# Reading a minibinder interface on signal peptidase I

The target is signal peptidase I from Paenibacillus, an enzyme that removes signal peptides from exported proteins. The sequence shown may be just one domain of it.

Target sequence: MEYLFALLLAFSGMYLDHNKPFVVEGPSMEPTMHPKDRLSVDTTYYTNHAIERGDLIVFRATKDKIFVKRVIGLPGEKVKVEGDYVYINNKKLSEPYLQPALEEAARKGVPYNVRNYSEHAVPEGSVFVLGDNRSNSMDSRDIGFIRQEQIIGRVKQPVMQAAGTGL

Starting binder, 69 residues: MSKFEEQLKKLKELIRELEEDGFTNMAESTRQRYEYYKKQYPGSEGPEDMAKIYNEVEGIRKELKEEKE

Predicted starting complex, target first:
């Protein structure tokens, strides 16, 4: 009886430790995420799932820095960023999550993105990531491809917003 | 020298340091931001965001450089 009870408690403890909380500190994922938003990150998701285009991931960018970005390029794909658009294997990528921000930039007469990225093939075992705030993001355009070993987990959706931030 | 001109000068120096350290992606990305803001604001006034760009890039450069040890 006691060994069965202890087994149930151990199993429950393991299950509860799979999600890891993070707090967004910078603007690089605006408008999708805002500073002070809380993220719940599934640290075991990719043990049973392939990385997919559009996934929001948390990864270790340096020894001391953890970033959240969107997966844009998958292994073996050719990625180019030109103006406000991304091209995967020479096809323009549909990015509906940017549409409101693109429309706002157009109304203001300013580009949404000021950094191009020449066409490169994504290596096996790696992904290419971008921040949704295209002109205000340190991402693969700066630090290169993200190896799968750097990935901490997948952001669970919907993203929880900080209290009182409104939209 | 204006605050904006000082910020552009610091960013240009950082681009050289990135190239010397072998961070070619970061150097090219930072150069494209430098050229945009220099062209967009040819006078002495520009956005206050230039200091944020410098701090982000320099912070990453220092950590990546330490990892090469």
């Amino acid at each position: 009886m006691e060994y069965l009870f202890a087994l149930l408690l151990a199993f429950s403890g393991m299950y509860l430790d799979h999600n890891k909380p993070f707090v967004v500190e910078g603007p690089s994922m605006e408008p999708t995420m805002h500073p002070k938003d809380r993220l719940s990150v599934d640290t075991t998701y990719y043990t049973n799932h392939a990385i997919e285009r559009g996934d929001l991931i948390v990864f270790r960018a340096t020894k001391d820095k953890i970033f959240v970005k969107r997966v844009i390029g998958l292994p073996g794909e050719k990625v180019k960023v030109e103006g406000d658009y991304v091209y995967i294997n020479n096809k323009k990528l549909s990015e509906p999550y940017l549409q409101p921000a693109l429309e706002e930039a157009a109304r203001k007469g300013v580009p949404y993105n000021v950094r191009n990225y020449s066409e490169h093939a994504v290596p096996e075992g790696s992904v290419f990531v971008l921040g949704d705030n295209r002109s205000n993001s340190m991402d693969s355009r700066d630090i290169g491809f993200i190896r799968q070993e750097q990935i901490i987990g997948r952001v669970k959706q919907p993203v929880m917003q900080a209290a009182g931030t409104g939209l | 020298m204006s605050k904006f001109e000082e910020q552009l000068k610091k960013l240009k120096e950082l681009i050289r340091e990135l190239e010397e350290d072998g961070f070619t992606n970061m150097a090219e990305s930072t150069r494209q931001r430098y050229e945009y803001y220099k062209k967009q604001y040819p006078g002495s006034e520009g956005p206050e965001d230039m200091a944020k760009i410098y701090n982000e890039v320099e912070g990453i450069r220092k950590e990546l450089k330490e990892e090469k040890e």

The site on the target combines a stretch of strand and loop from Thr62 to Phe67, a loop from Pro111 to Tyr117, and a region around Met138 and Asp142. The binder faced it with its second and third helices.

All structures and outcomes here were computed, not measured. Each trial was made from, and compared with, the best design so far, called the template.

## Trial 1: Positions 32 and 67

The binder's Gln32 was changed to Glu and Glu67 to Lys. Gln32, in helix 2, had lain against the target's Arg115 and Asn116 and hydrogen-bonded to the Asn116 backbone. Glu67, in helix 3, had touched the target's Lys63 and hydrogen-bonded to its backbone.

Predicted binding was greatly reduced, and the template was kept. The variant could not be placed reliably on the target, so its contacts were unknown. Glu lacks the amide hydrogen-bond donor of Gln, and Lys would bring a positive charge near the target's Lys63, so either change could have been responsible.

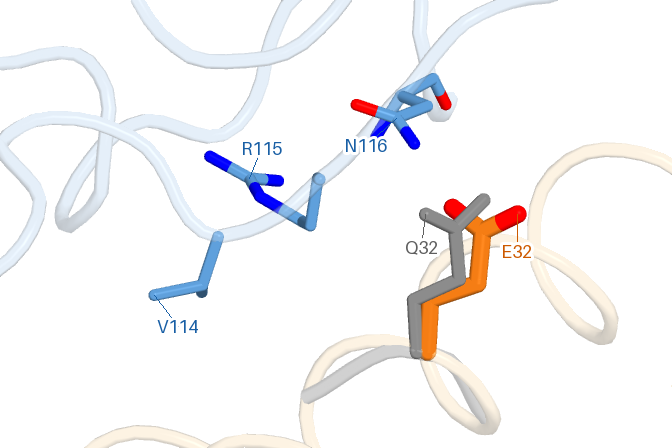
Gln32 to Glu beside the target's Val114, Arg115 and Asn116, with the variant laid onto the template's pose (old side chain gray, new one orange, target residues blue). These views use one predicted model apiece and draw its polar contacts as dashes; some don't hold up in repeat predictions, and the text doesn't count them.

## Trial 2: Position 60

Ile60 in the binder's helix 3 was changed to Ala. It had nestled against the target's Thr62, Lys65, Phe67 and Met138.

The modelled interface deteriorated sharply, and Ile60 stayed. Ala reached only Met138, and the binder's Met26 lost its own contact with that residue. A lone methyl group was probably too small to cover this largely nonpolar patch.

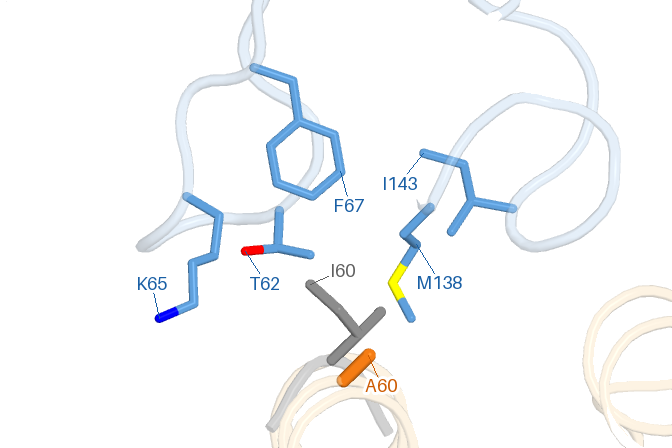
Ile60 to Ala, with the target's Thr62, Lys65, Phe67, Met138 and Ile143.

## Trial 3: Position 60

The binder's Ile60, with the same neighbours on the target, was now changed to Met.

Predicted binding improved, and this variant became the template. Met60 kept all of those contacts and also reached the target's Ile143. Its longer, flexible, unbranched side chain probably filled the patch more completely. The binder's Met26 again parted from Met138, so that loss was unlikely to explain the result with Ala.

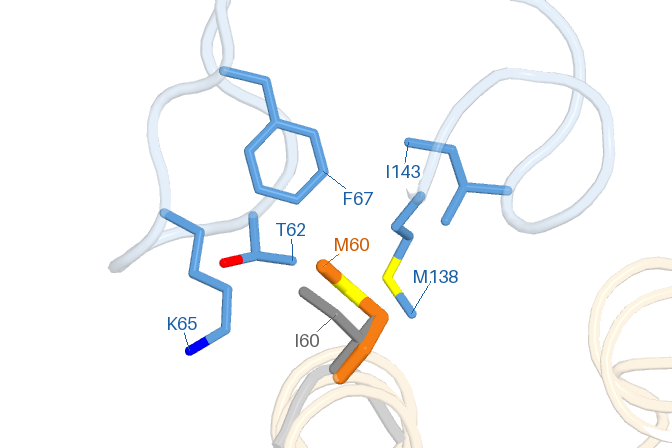
Ile60 to Met, with the target's Thr62, Lys65, Phe67, Met138 and Ile143.

## Trial 4: Positions 56 and 67

In the binder's helix 3, Glu56 was changed to Asp and Glu67 to Tyr. Glu56 had rested on the target's Met138. In this template, Glu67 touched the target's Thr62 and Lys63 and retained its hydrogen bond to the Lys63 backbone.

Predicted binding was heavily reduced, and neither change was kept. No trustworthy pose emerged. The shorter Asp may have fallen short of Met138, or the bulky Tyr may have failed to replace the hydrogen bond, but their effects could not be separated.

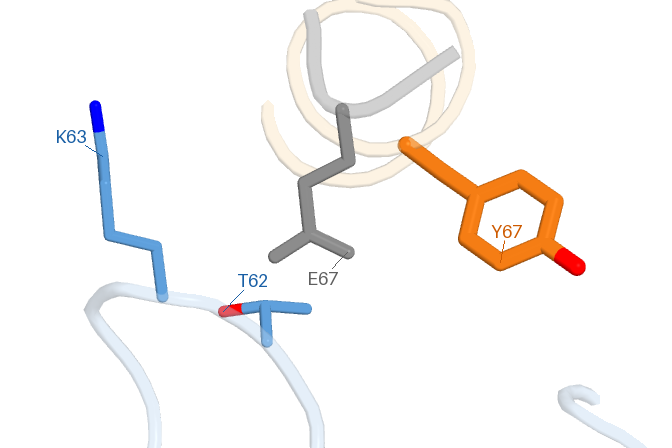
Glu67 to Tyr near the target's Thr62 and Lys63, with the variant laid onto the template's pose.

## Trial 5: Positions 66 and 67

The binder's Glu66 was changed to Phe and Glu67 to Leu. Glu66 had no consistent partner on the target, whereas Glu67 met Thr62 and Lys63.

A large deterioration of the modelled interface followed, so the template stood. Phe66 only grazed the target's Lys63, and Leu67 touched just Thr62, without the hydrogen bond. The binder's Leu64 also lost contact with Thr62. Together, these nonpolar groups seemed a poor match for a polar edge of the site.

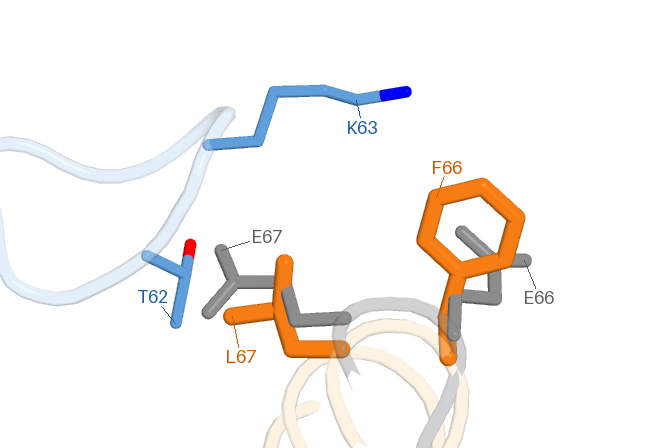
Glu66 to Phe and Glu67 to Leu, with the target's Thr62 and Lys63.

## Trial 6: Positions 29 and 63

The binder's Ser29 was changed to Phe and Glu63 to Ala. Ser29, in helix 2, had hydrogen-bonded to the target's Arg115 and Asp142. Glu63, in helix 3, had hydrogen-bonded to the target's Thr62 and formed a salt bridge with Lys65, while lying against the like-charged Asp64.

Predicted binding was much reduced, and both changes were dropped. Phe29 touched the target's Arg115, Asn136, Ser137, Met138 and Asp142 but made no hydrogen bonds, and Ala63 touched only Thr62. The binder's Met26 regained Met138 but lost Asp142, including a bond between their backbones, while Gln32 lost its bond to Asn116. The ring may have displaced helix 2, although losing the Glu63 salt bridge could also have mattered. Wider contact apparently did not make up for the lost polar pairings.

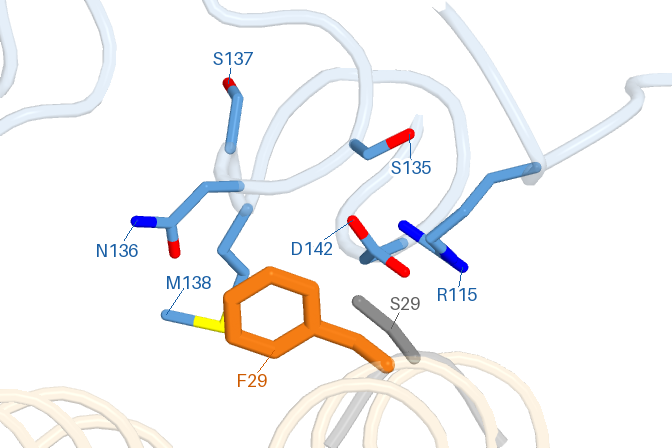
Ser29 to Phe among the target's Arg115, Ser135, Asn136, Ser137, Met138 and Asp142, with the old binder laid onto the new pose.

## Trial 7: Position 32

The binder's Gln32, which touched the target's Arg115 and bonded to the Asn116 backbone, was changed to Leu.

The modelled interface deteriorated, and Gln32 was retained. Leu still lay against Arg115 but lost Asn116 altogether. Since Leu is similar in size, the missing amide was the likely cause. That reading also fitted trial 1, where Glu lacked the same donor group.

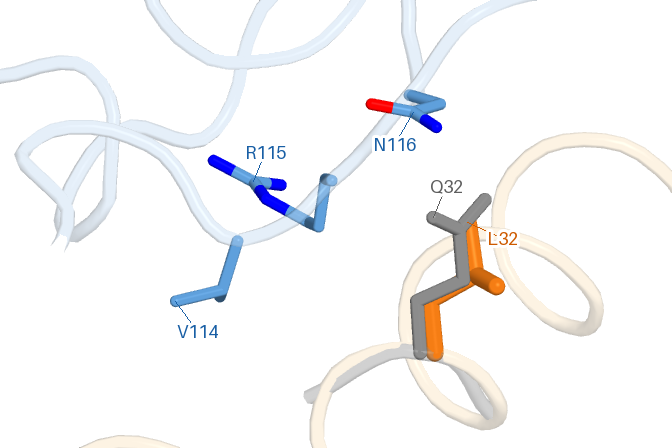
Gln32 to Leu, with the target's Val114, Arg115 and Asn116.

## Trial 8: Position 46

Gly46, at the start of the binder's helix 3 and without a lasting target contact, was changed to Pro.

Predicted binding was essentially unchanged, and the template remained. Pro46 also stayed clear of the target. Proline is often tolerated in a helix's first turn, where its missing backbone NH is not needed.

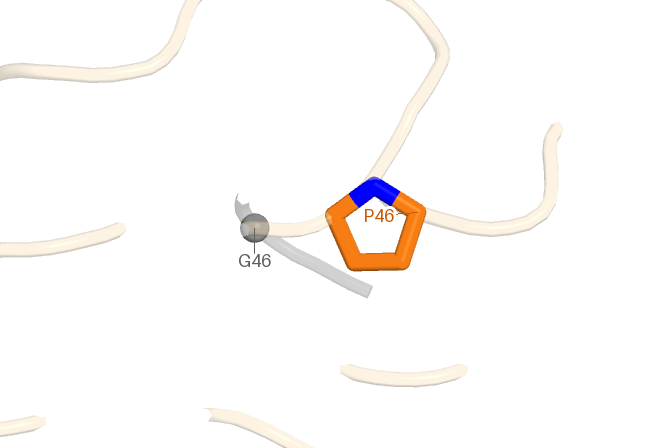
Gly46 to Pro, with no target residue near enough to draw.

## Trial 9: Positions 63 and 67

The binder's Glu63 was changed to Leu and Glu67 to Trp. Glu63 had bonded to the target's Thr62 and Lys65, and Glu67 to the backbone of the target's Lys63.

This pair reduced predicted binding and was not kept. Leu63 touched Thr62 and Lys65, and Trp67 spread over the target's Ala61, Thr62 and Lys63, but the hydrogen bonds and salt bridge were gone. The binder's Met60 lost Lys65, and its Glu66 came near the target's like-charged Asp64. Nonpolar bulk probably could not replace the polar bonds, though neither change could be blamed alone.

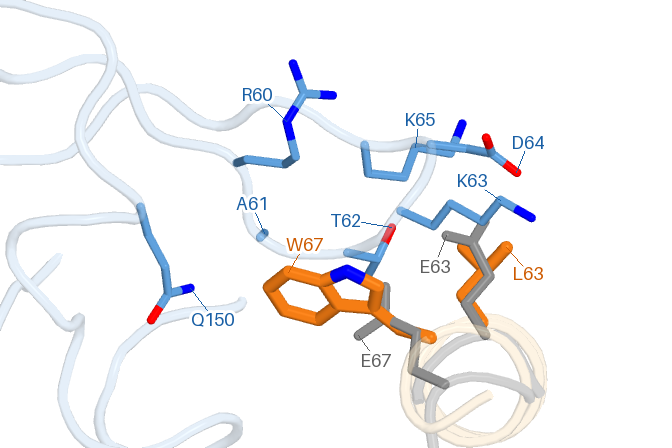
Glu63 to Leu and Glu67 to Trp, with the target's Arg60 through Lys65 and Gln150.

## Trial 10: Position 44

Ser44, in the binder's loop between helices 2 and 3, was changed to Glu. It had not engaged the target.

The modelled interface held about level, so Ser44 stayed. Glu44 found no partner either, and its charge was presumably too distant to matter.

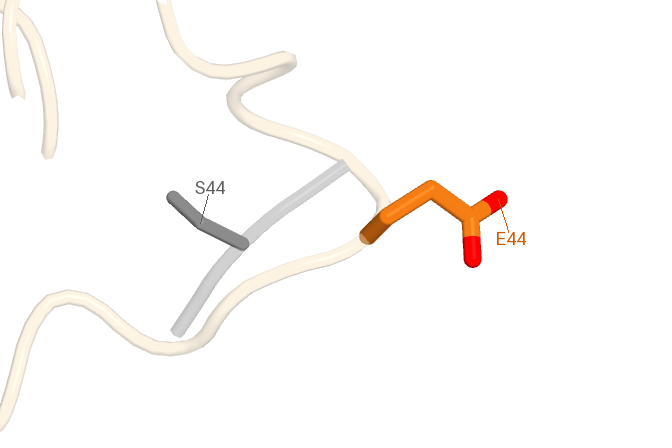
Ser44 to Glu, with the old binder laid onto the new pose and no target residue in drawing range.

## Trial 11: Positions 28 and 49

The binder's Glu28, in helix 2, was changed to Asp, and its Asp49, in helix 3, to Glu. Neither had maintained contact with the target.

The modelled interface improved, and the template took on both changes. Neither new residue engaged the target, and both kept their negative charge. The contacts did not explain the gain, and neither change was tested alone.

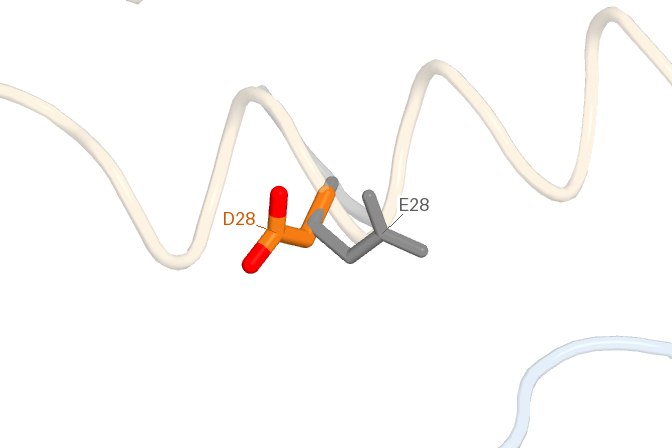
Glu28 to Asp, with no target residue close enough to show.

## Trial 12: Position 67

The binder's Glu67 alone was changed to Leu. In the new template it touched the target's Thr62 and hydrogen-bonded to the Lys63 backbone.

Predicted binding was reduced, so Glu67 stayed. Leu kept the Thr62 contact but lost the hydrogen bond, which pointed to that bond as the useful feature. The earlier variants carrying Lys, Tyr, Leu or Trp here were consistent with this, although each had a second change.

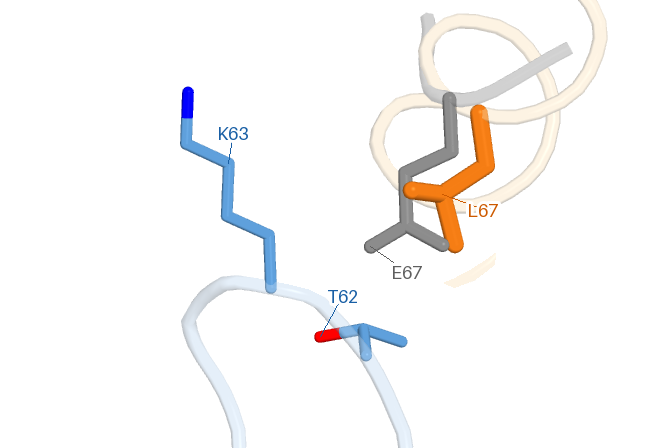
Glu67 to Leu, with the target's Thr62 and Lys63.

## Trial 13: Position 16

Arg16, in the binder's helix 1 and away from the target, was changed to Lys.

Predicted binding was about the same, and the change was not adopted. Lys16 preserved the positive charge and likewise lay outside the interface, which probably explained the lack of effect.

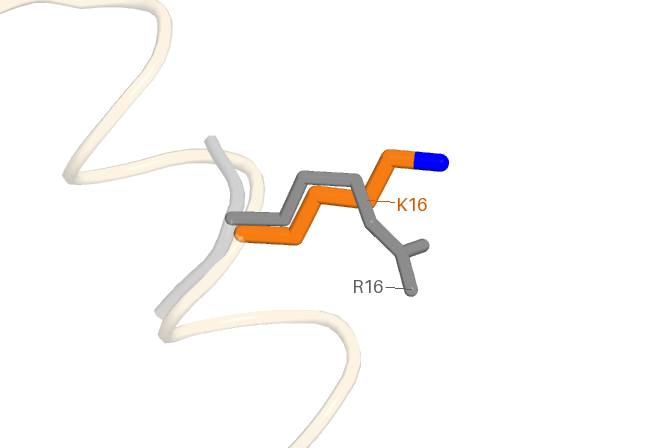
Arg16 to Lys, with no target residue near enough to draw.

## Trial 14: Position 46

The binder's Gly46, still apart from the target, was changed to Pro again, now alongside Asp28 and Glu49.

The modelled interface was practically unchanged, and Gly46 remained. As in trial 8, Pro46 gained no target partner.

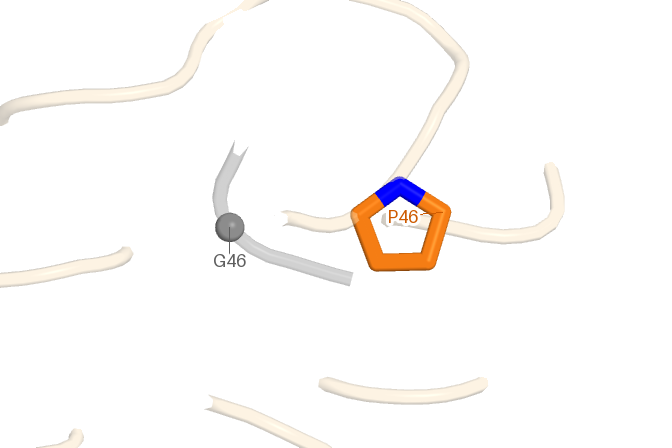
Gly46 to Pro, with the old binder laid onto the new pose and no target residue close enough to show.

## Trial 15: Positions 26 and 64

The binder's Met26 was changed to Leu and Leu64 to Pro. Met26, in helix 2, had touched the target's Asp142 and shared a backbone hydrogen bond with it. Leu64, in helix 3, had leaned on the target's Thr62.

The modelled interface deteriorated severely, and the template was kept. The variant's position on the target was too uncertain to read contacts from. Proline within a helix disrupts its backbone hydrogen bonding, so Pro64 may have distorted the segment carrying Glu63 and Glu67. A contribution from Leu26 could not be excluded.

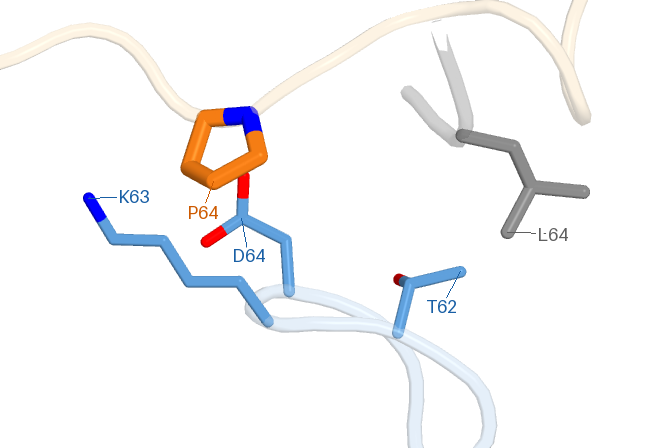
Leu64 to Pro near the target's Thr62, Lys63 and Asp64, with the variant laid onto the template's pose.

## Trial 16: Position 47

Pro47, early in the binder's helix 3 and with no regular target partner, was changed to Ala.

Predicted binding stayed roughly unchanged, and Pro47 was kept. Ala47 also sat outside the interface, where either residue seemed acceptable.

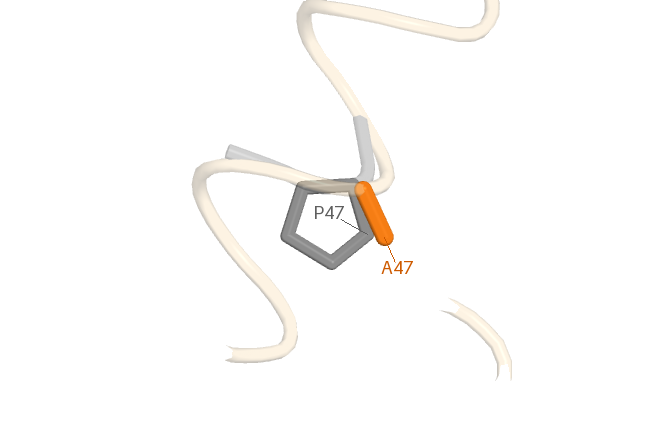
Pro47 to Ala, with no target residue in drawing range.

## The resulting design

The best design was the template from trial 11, carrying Glu28 to Asp, Asp49 to Glu and Ile60 to Met. Its predicted binding was improved over the start, and its interface was modelled with confidence.

Final binder: MSKFEEQLKKLKELIRELEEDGFTNMADSTRQRYEYYKKQYPGSEGPEEMAKIYNEVEGMRKELKEEKE

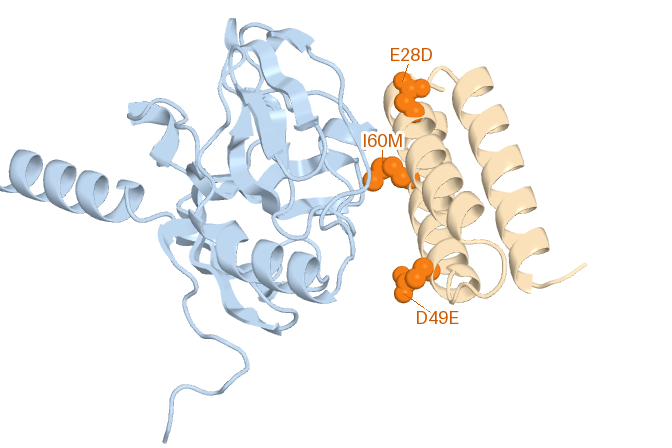
The whole final complex, with the target pale blue, the binder pale orange and the side chains that differ from the start as orange spheres.

## What this target wants from a binder

The predictions favor a long, flexible, nonpolar side chain at binder position 60, where Met covered the target's Thr62, Lys65, Phe67, Met138 and Ile143. Around it they favor polar partners for the target's backbone: Gln32 for Asn116 and Glu67 for Lys63. Single changes supported each of these preferences.

With less certainty, since they were changed only in pairs, the predictions favor a small hydroxyl at binder position 29 for the target's Arg115 and Asp142, and Glu at position 63 for Thr62 and Lys65. The same caution applies to keeping the binder's Met26, Glu56 and Leu64. Its Asn25, Arg33 and Tyr36 also met the target but were never varied.

The predictions argue against shrinking position 60, trading hydrogen-bonding side chains for nonpolar bulk, and probably against proline within the contacting part of helix 3. Changes away from the interface were mostly neutral, apart from the unexplained predicted gain from Asp28 and Glu49 together.